The target was the archaeal large ribosomal subunit protein eL30, modelled with this sequence: MNLDKSIRSAVDSGNVVLGTKETLNRVMTGDAKYIVVAENCEENAKEDLRRYAEISGLDVQEYNGSSVELGEVCGKPFVVSMLAVLEGADSKSEKPGKK

The starting binder was a 67-residue minibinder: SEERRRALARELRAAIEPYLEPGEEPFTEQELLEILDEAGEQDPPSPEYWRESLPAMRAWRARRRAQ

Predicted starting complex, target first:
């Protein structure tokens, strides 16, 4: 499954947060599985993300496309510069009720 | 609140409507409200953010009409 399909699947299952502010906040809580960043994401935000992701040990994947394209992959009517894919409900031994 | 949601929809419309192509149908109030629901914002981003989002808004509207 390519990255586009993985992102869309995560969005459809409710296992993402979208947007720079929400993503950076979520990196600090440690619930994120990996991060995706659009090519045209603002450099200051990318630097903050790299710093937080390094501290948290999170994988950061650079998307080959603009925030418009990333928003379209997510099926959203807005640009997405950054998103976090969350630990899914299919995690083994996971507590119920999270989405 | 409902009043705040409608005010945000009016702001979204004001940000993008002057930038629609001649003859392009305006977004309906329902469409604007759904876009705001998708974004989950308490306060709107800048008008420039919405203008940059226009291609994604158009694609979303096209998918919505196709069902």
């Amino acid at each position: 499954m390519n990255l586009d399909k993985s992102i869309r699947s995560a969005v459809d299952s409710g296992n993402v947060v979208l947007g720079t502010k929400e993503t950076l906040n979520r990196v600090m809580t440690g619930d994120a599985k990996y991060i995706v960043v659009a090519e045209n994401c603002e450099e200051n935000a990318k630097e903050d993300l790299r710093r937080y992701a390094e501290i948290s040990g999170l994988d950061v994947q650079e998307y080959n496309g603009s925030s418009v394209e990333l928003g379209e992959v997510c099926g959203k009517p807005f640009v997405v510069s950054m998103l976090a894919v969350l630990e899914g409900a299919d995690s083994k031994s996971e507590k119920p009720g999270k989405k | 609140s409902e009043e705040r949601r409608r005010a945000l929809a009016r702001e979204l419309r004001a940000a993008i409507e002057p930038y629609l192509e001649p003859g392009e149908e305006p977004f309906t109030e329902q469409e604007l409200l759904e876009i705001l629901d998708e974004a989950g914002e308490q306060d709107p981003p800048s008008p420039e953010y919405w203008r940059e989002s226009l291609p994604a808004m158009r694609a979303w509207r096209a998918r919505r009409r196709a069902q």

The site combined the target's helical residues Lys21, Val68, Gly71 and Glu72 with a loop running Gly75, Lys76, Pro77, Phe78 and Val79. The binder met it with Ile35, Glu38 and Ala39 from helix 2, and Tyr49, Ser53, Ala56, Met57, Trp60 and Arg63 from helix 3. All structures and outcomes here came from computational prediction, and none was measured in the lab.

A script chose the edits, always in the binder, and each design was built on and compared with the current lead, initially the starting binder.

The first design made the edit Glu38→Ile, which was predicted to be tolerated, with no real change. Glu38 had formed a salt bridge with the target's Lys76 and rested against Pro77. Isoleucine gave up the bridge, kept Pro77 and added Phe78, so nonpolar contact seemed to repay the lost charge pair. The edit was not carried forward.

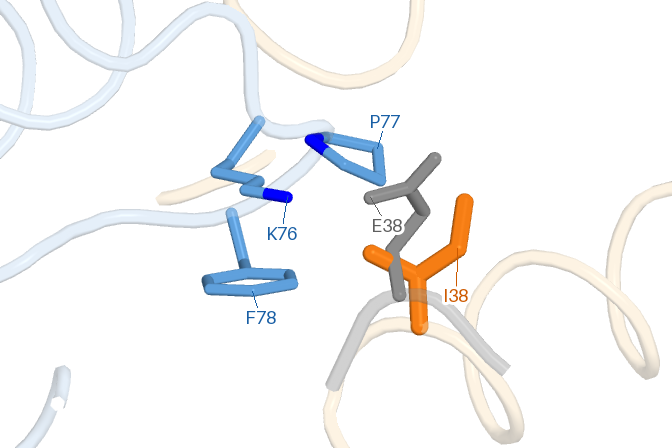
Glu38→Ile beside target Lys76, Pro77 and Phe78, with the old side chain gray, the new one orange and target residues blue, as in every close-up. In every panel, a dashed line is a polar contact in that particular model; the text counts only contacts that most of the models share.

Glu38→Gly together with Ala56→Ile was predicted to be severely damaging. Glycine lost the target's Lys76 and Pro77 and only grazed Phe78. Ile56 extended alanine's contacts with Pro77 and Phe78 to Val68, Gly71, Glu72 and Val79, while binder Glu41 came close to the like-charged target Glu22. That repulsion may have contributed, as may the poor helix-forming tendency of glycine.

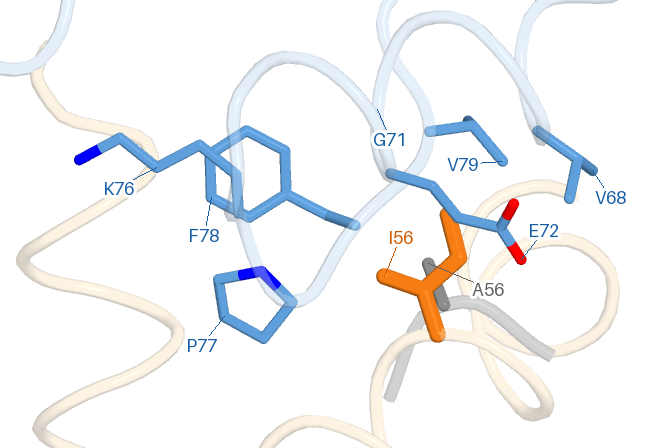
Ala56→Ile with target Val68, Gly71, Glu72 and Lys76 through Val79.

Next came Tyr49→Ile with Met57→Val, predicted to be very damaging. Tyr49 had lain against the target's Phe78 and Val79 and hydrogen bonded to the Val79 backbone, while Met57 had touched Pro77. The edited binder could not be placed reliably. Both replacements were shorter and branched near the backbone, so they may have lacked the reach.

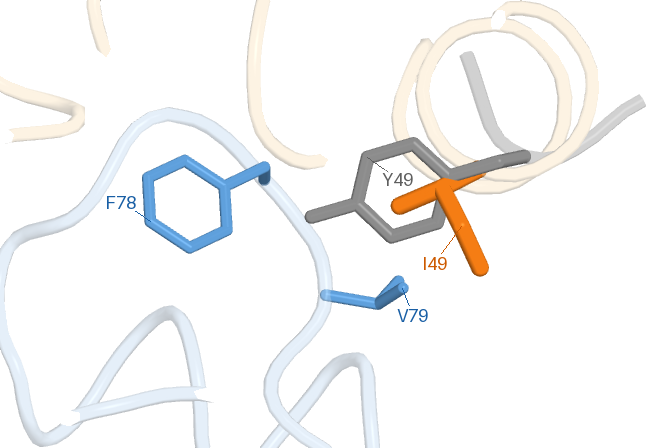
Tyr49→Ile next to target Phe78 and Val79.

Combining Ile35→Leu, Glu38→Asp and Met57→Lys was predicted to do major damage. All three original residues had touched the target's Pro77, and no dependable complex emerged without them. Aspartate shortened the reach toward Lys76 and lysine put a charge by a nonpolar ring, but their effects could not be separated.

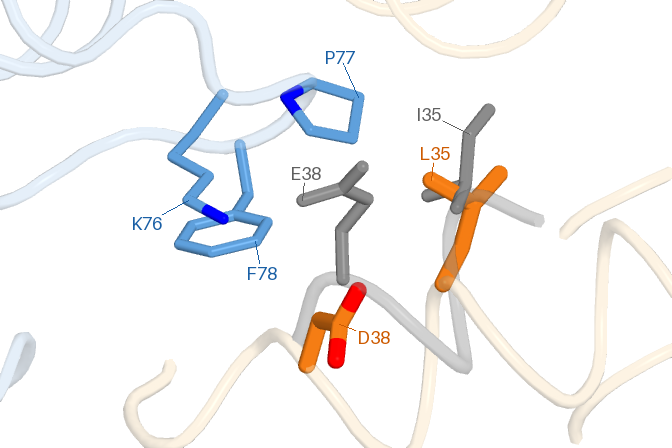
Glu38→Asp and Ile35→Leu near target Lys76, Pro77 and Phe78.

For Glu38→Asp with Trp60→Phe, the prediction was heavily damaging, and the binder's position was left uncertain. Trp60 had set its broad ring against the target's Pro77, a common and favorable pairing. A smaller ring and a shorter acid could each have loosened the hold on the loop.

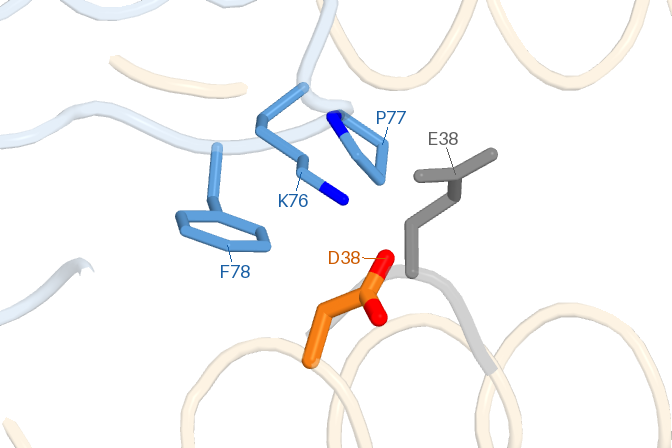
Glu38→Asp alongside target Lys76, Pro77 and Phe78.

Glu38→Tyr on its own was predicted to be strongly damaging. No trustworthy arrangement replaced the old contacts with the target's Lys76 and Pro77. Since isoleucine had dropped the same salt bridge harmlessly, the size or shape of the ring was the likelier problem.

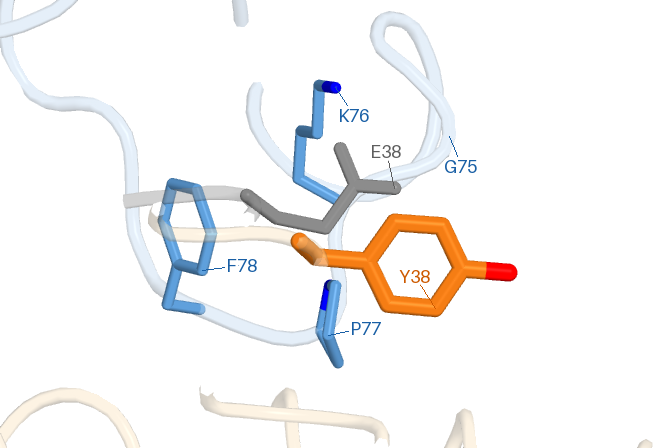
Glu38→Tyr by target Gly75, Lys76, Pro77 and Phe78.

Another design joined Ile35→Leu, Glu52→Ala and Ala59→Glu, and was predicted to be very damaging, with no reliable docking. Ile35 had contacted the target's Pro77, Glu52 had skimmed Val68 and Val79, and Ala59 had just reached Glu72. An acid at 59 might have repelled Glu72, though the other edits could equally have been responsible.

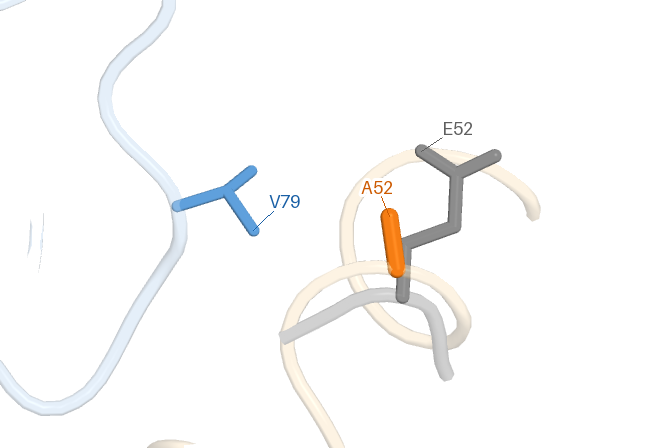
Glu52→Ala near target Val79.

The single edit Ile35→Arg was predicted to be damaging. Arginine still touched the target's Pro77, but over on helix 3, Tyr49 lost Phe78 and Ser53 lost its hydrogen bond to the Val79 backbone. The long, charged side chain apparently shifted how the whole binder sat.

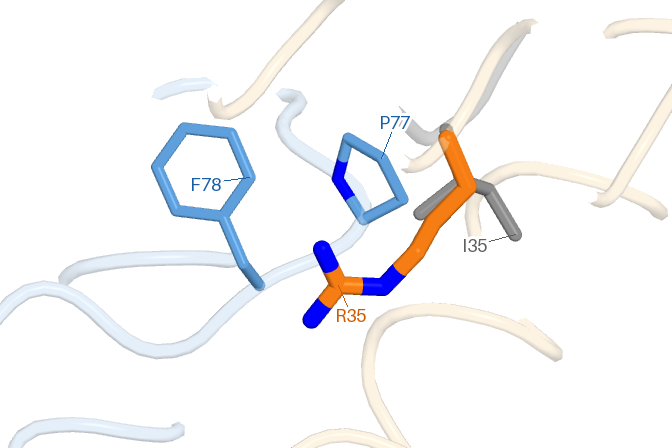
Ile35→Arg with target Pro77 and Phe78.

Severe damage was predicted for Glu38→Arg, Glu52→Arg and Ala56→Gly together, and the model found no convincing placement. Arg38 put a positive charge where glutamate had paired with the target's Lys76, Arg52 reversed a charge near Val68 and Val79, and Gly56 removed the methyl group that had met Pro77 and Phe78. Any of these could have mattered.

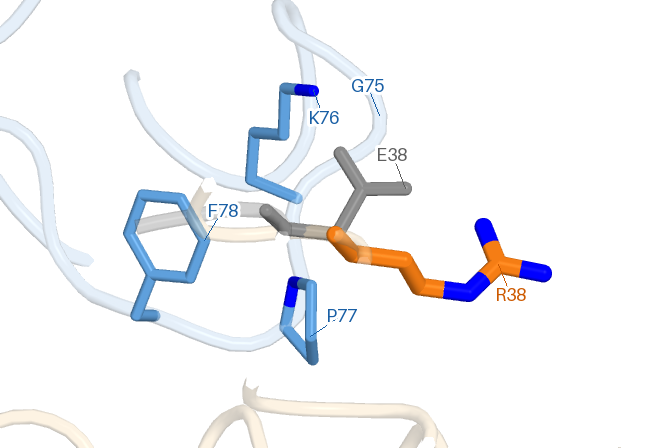
Glu38→Arg facing target Gly75, Lys76, Pro77 and Phe78.

The combination of Ala14→Glu, Ser46→Pro and Ala56→Leu was predicted to be advantageous. Position 14, in helix 1, and position 46, in a loop, had no lasting contact with the target before or after. Leu56 kept the target's Pro77 and Phe78 and also reached Val68, Gly71, Glu72 and Val79, bridging helix and loop. Ile56 had touched the same residues in a design that fared badly, but it had come with Gly38 and is less suited to helices than leucine. This design became the current lead, with all three edits retained.

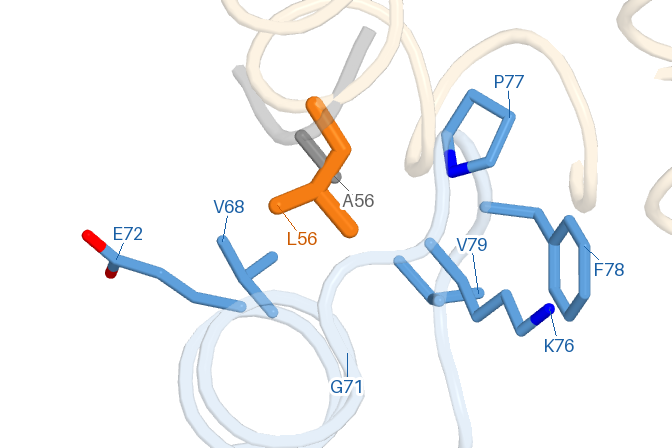
Ala56→Leu among target Val68, Gly71, Glu72 and Lys76 through Val79.

The reversal Leu56→Ala was predicted to be damaging. Position 56 fell back to the target's Pro77 and Phe78, and a new contact between binder Pro55 and target Val68 did not make up for it. Because Glu14 and Pro46 stayed in place, this isolated a contribution from leucine, probably through filling the space between the target's helix and loop.

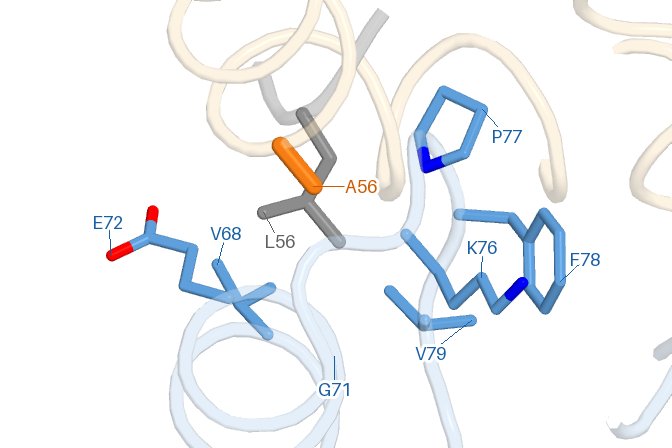
Leu56→Ala with target Val68, Gly71, Glu72 and Lys76 through Val79.

Tyr49→Phe was predicted to be advantageous. Both rings lay against the target's Phe78 and Val79, and in the current lead tyrosine no longer showed its original hydrogen bond to the Val79 backbone. Removing an unpaired hydroxyl beside nonpolar residues may have helped, although the contacts themselves showed no difference. Phe49 was carried forward.

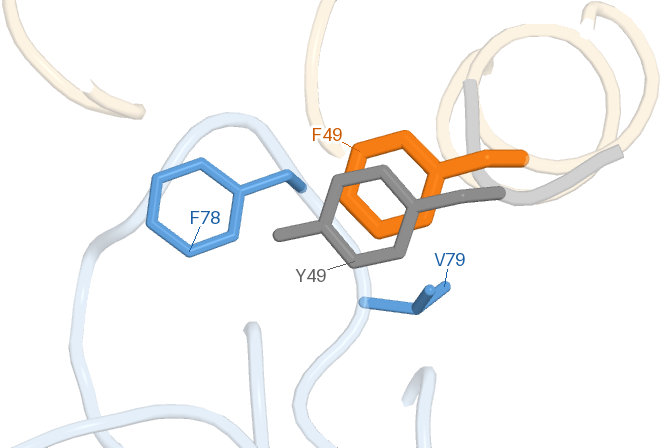
Tyr49→Phe against target Phe78 and Val79.

The pair Glu52→Tyr and Met57→Tyr came out as highly damaging in the prediction. Glu52 had made only glancing contact with the target's Val68 and Val79, and Met57 had leaned on Pro77. With no credible complex to inspect, crowding by the added rings remained only a guess.

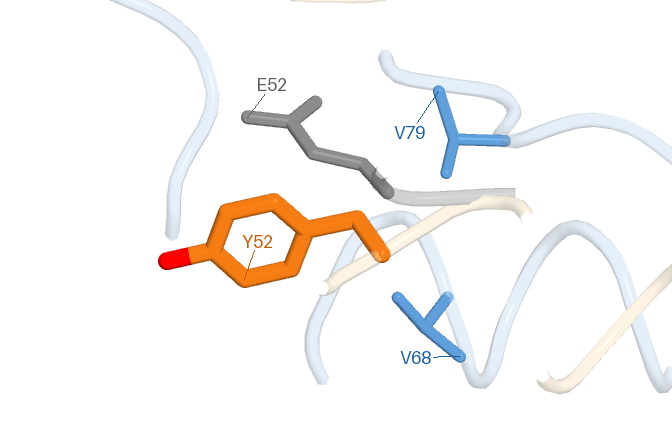
Glu52→Tyr near target Val68 and Val79.

Ala7→Glu with Glu38→Ile was predicted to be advantageous, and both edits entered the current lead. Position 7, in helix 1, stayed clear of the target. Ile38 again exchanged the salt bridge with target Lys76 for contact with Phe78, keeping Pro77. That exchange had made no difference in the starting binder, so the gain could have come from its new surroundings, from an indirect effect of Glu7, or from both.

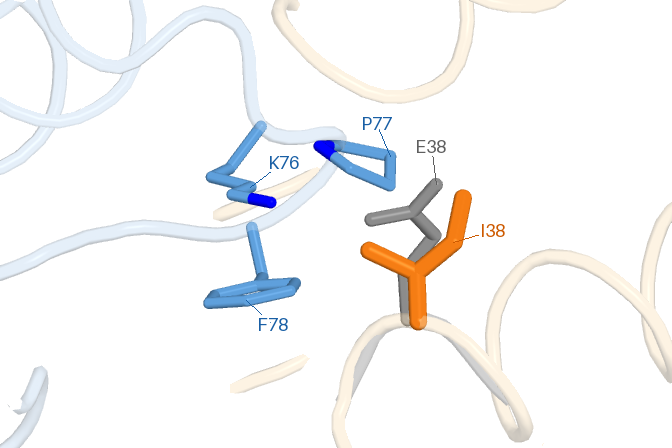
Glu38→Ile beside target Lys76, Pro77 and Phe78.

Ile35→Phe, Ile38→Glu and Met57→Val were together predicted to be badly damaging, leaving no well-defined complex. Both isoleucines had covered the target's Pro77, with Ile38 also meeting Phe78, while Met57 by then only brushed Pro77. Glu38 had served in earlier leads, which cast more suspicion on the bulky Phe35 or on the combination.

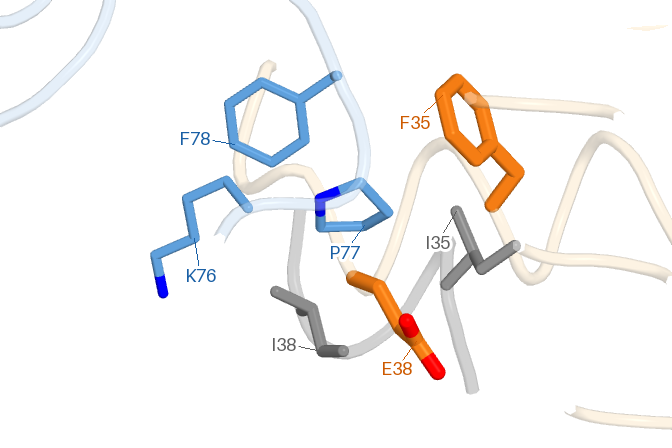
Ile38→Glu and Ile35→Phe around target Lys76, Pro77 and Phe78.

Leu56→Phe alone was predicted to be severely damaging. Leucine had nestled between the target's helical Val68, Gly71 and Glu72 and its loop from Pro77 to Val79, whereas the phenylalanine version could not be docked with any certainty. A space that alanine underfilled was probably too tight for a rigid aromatic ring.

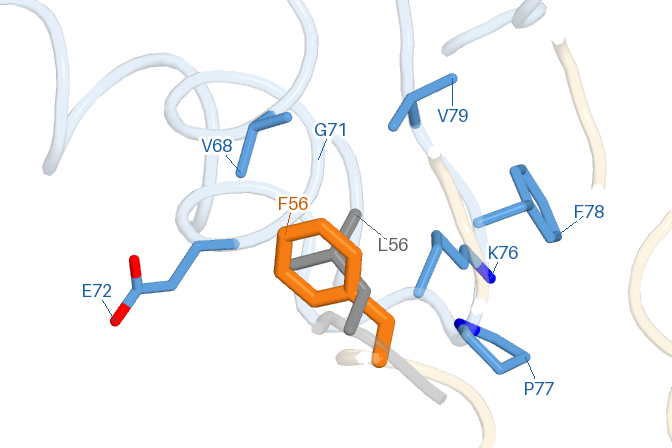
Leu56→Phe amid target Val68, Gly71, Glu72 and Lys76 through Val79.

A design carrying Ile38→Ala, Gln42→Gly and Met57→Val was predicted to be damaging. Ala38 kept the target's Pro77 but lost Phe78. Loop position 42 made no consistent target contact either way, and Val57 grazed Pro77 much as methionine had. The lost Phe78 contact was the visible change, though effects of the other edits on the binder's own structure were not excluded.

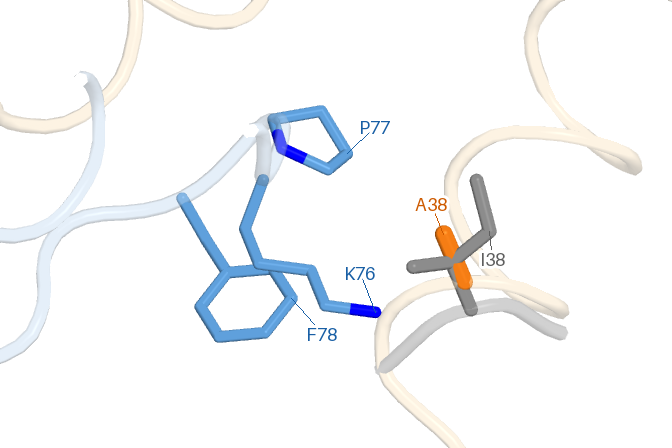
Ile38→Ala with target Lys76, Pro77 and Phe78.

With Gln42→Arg, Glu52→Asp and Met57→Thr, the predicted effect was damaging. Arg42 formed a new salt bridge with target Glu22 and a hydrogen bond to the target's Leu18 backbone. Thr57 hydrogen bonded to the target's Pro77 backbone, binder Trp50 picked up Phe78, and Asp52 stayed in light contact with Val68 and Val79. These gains did not explain the result. Possibly the new polar bonds failed to repay the cost of shedding water, or aspartate and threonine weakened helix 3.

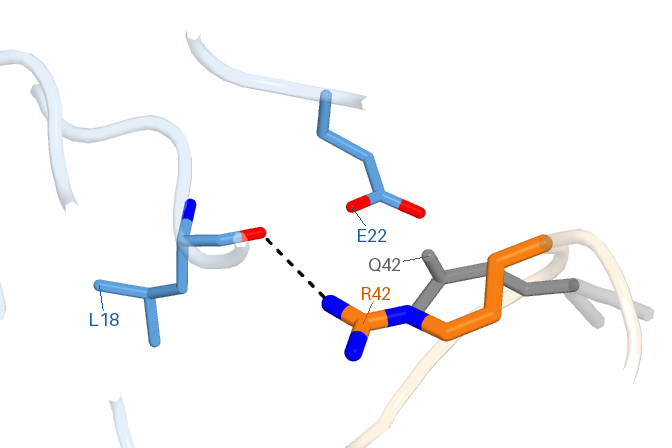
Gln42→Arg near target Leu18 and Glu22.

Phe49→Val was predicted to be strongly damaging. Valine lost the target's Phe78 and scarcely reached Val79, and a new contact between binder Ile38 and target Lys76 did not compensate. Nonpolar character alone was evidently not enough at 49, which seemed to need the reach and surface of a ring.

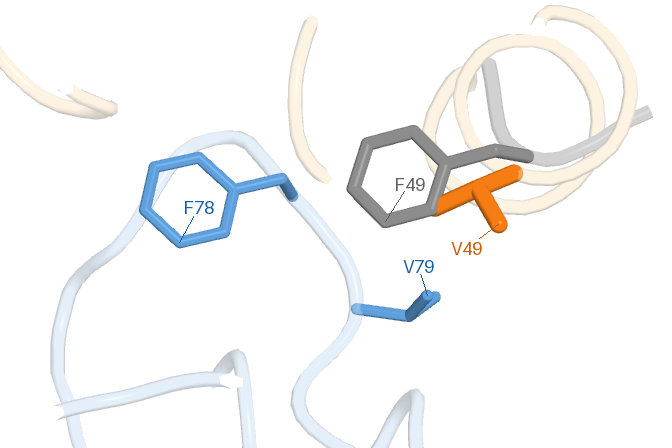
Phe49→Val next to target Phe78 and Val79.

The best design overall carried Ala7→Glu, Ala14→Glu, Glu38→Ile, Ser46→Pro, Tyr49→Phe and Ala56→Leu. It was predicted to be far better than the starting binder, with a confidently modelled interface and this sequence: SEERRRELARELREAIEPYLEPGEEPFTEQELLEILDIAGEQDPPPPEFWRESLPLMRAWRARRRAQ

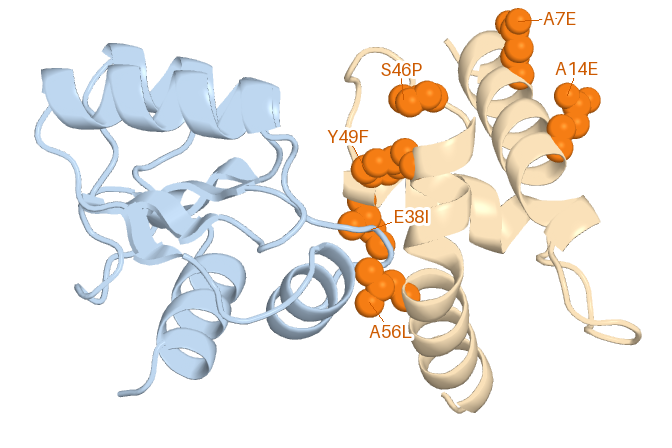
The whole final complex, with the target pale blue, the binder pale orange and side chains that differ from the start shown as orange spheres.

For this target, the predictions favored a close, mostly nonpolar fit around its Pro77, Phe78 and Val79. The clearest preferences were at binder positions 56 and 49. Position 56 wanted leucine, spanning from that loop to the target's Val68, Gly71 and Glu72, with alanine apparently too small and phenylalanine too large. Position 49 wanted an aromatic ring against target Phe78 and Val79, with phenylalanine ahead of tyrosine and far ahead of valine.

Binder Ile35, Ile38 and Trp60 surrounded the target's Pro77, while Ile38, Ala39 and Ser53 met Phe78, and Ser53 also hydrogen bonded to the Val79 backbone. Ala39 and Ser53 were never varied, and Trp60 was never changed alone, so their requirements remained uncertain. At 38 either isoleucine or glutamate served, making the salt bridge to target Lys76 optional.

The predictions argued against arginine at 35, tyrosine at 38, valine at 49 and phenylalanine at 56. Every design that changed Glu52 or Met57 also did worse, though always with other edits present. Extra polar bonds did not guarantee a gain, and the model most consistently favored side chains of the right size against the target's nonpolar loop.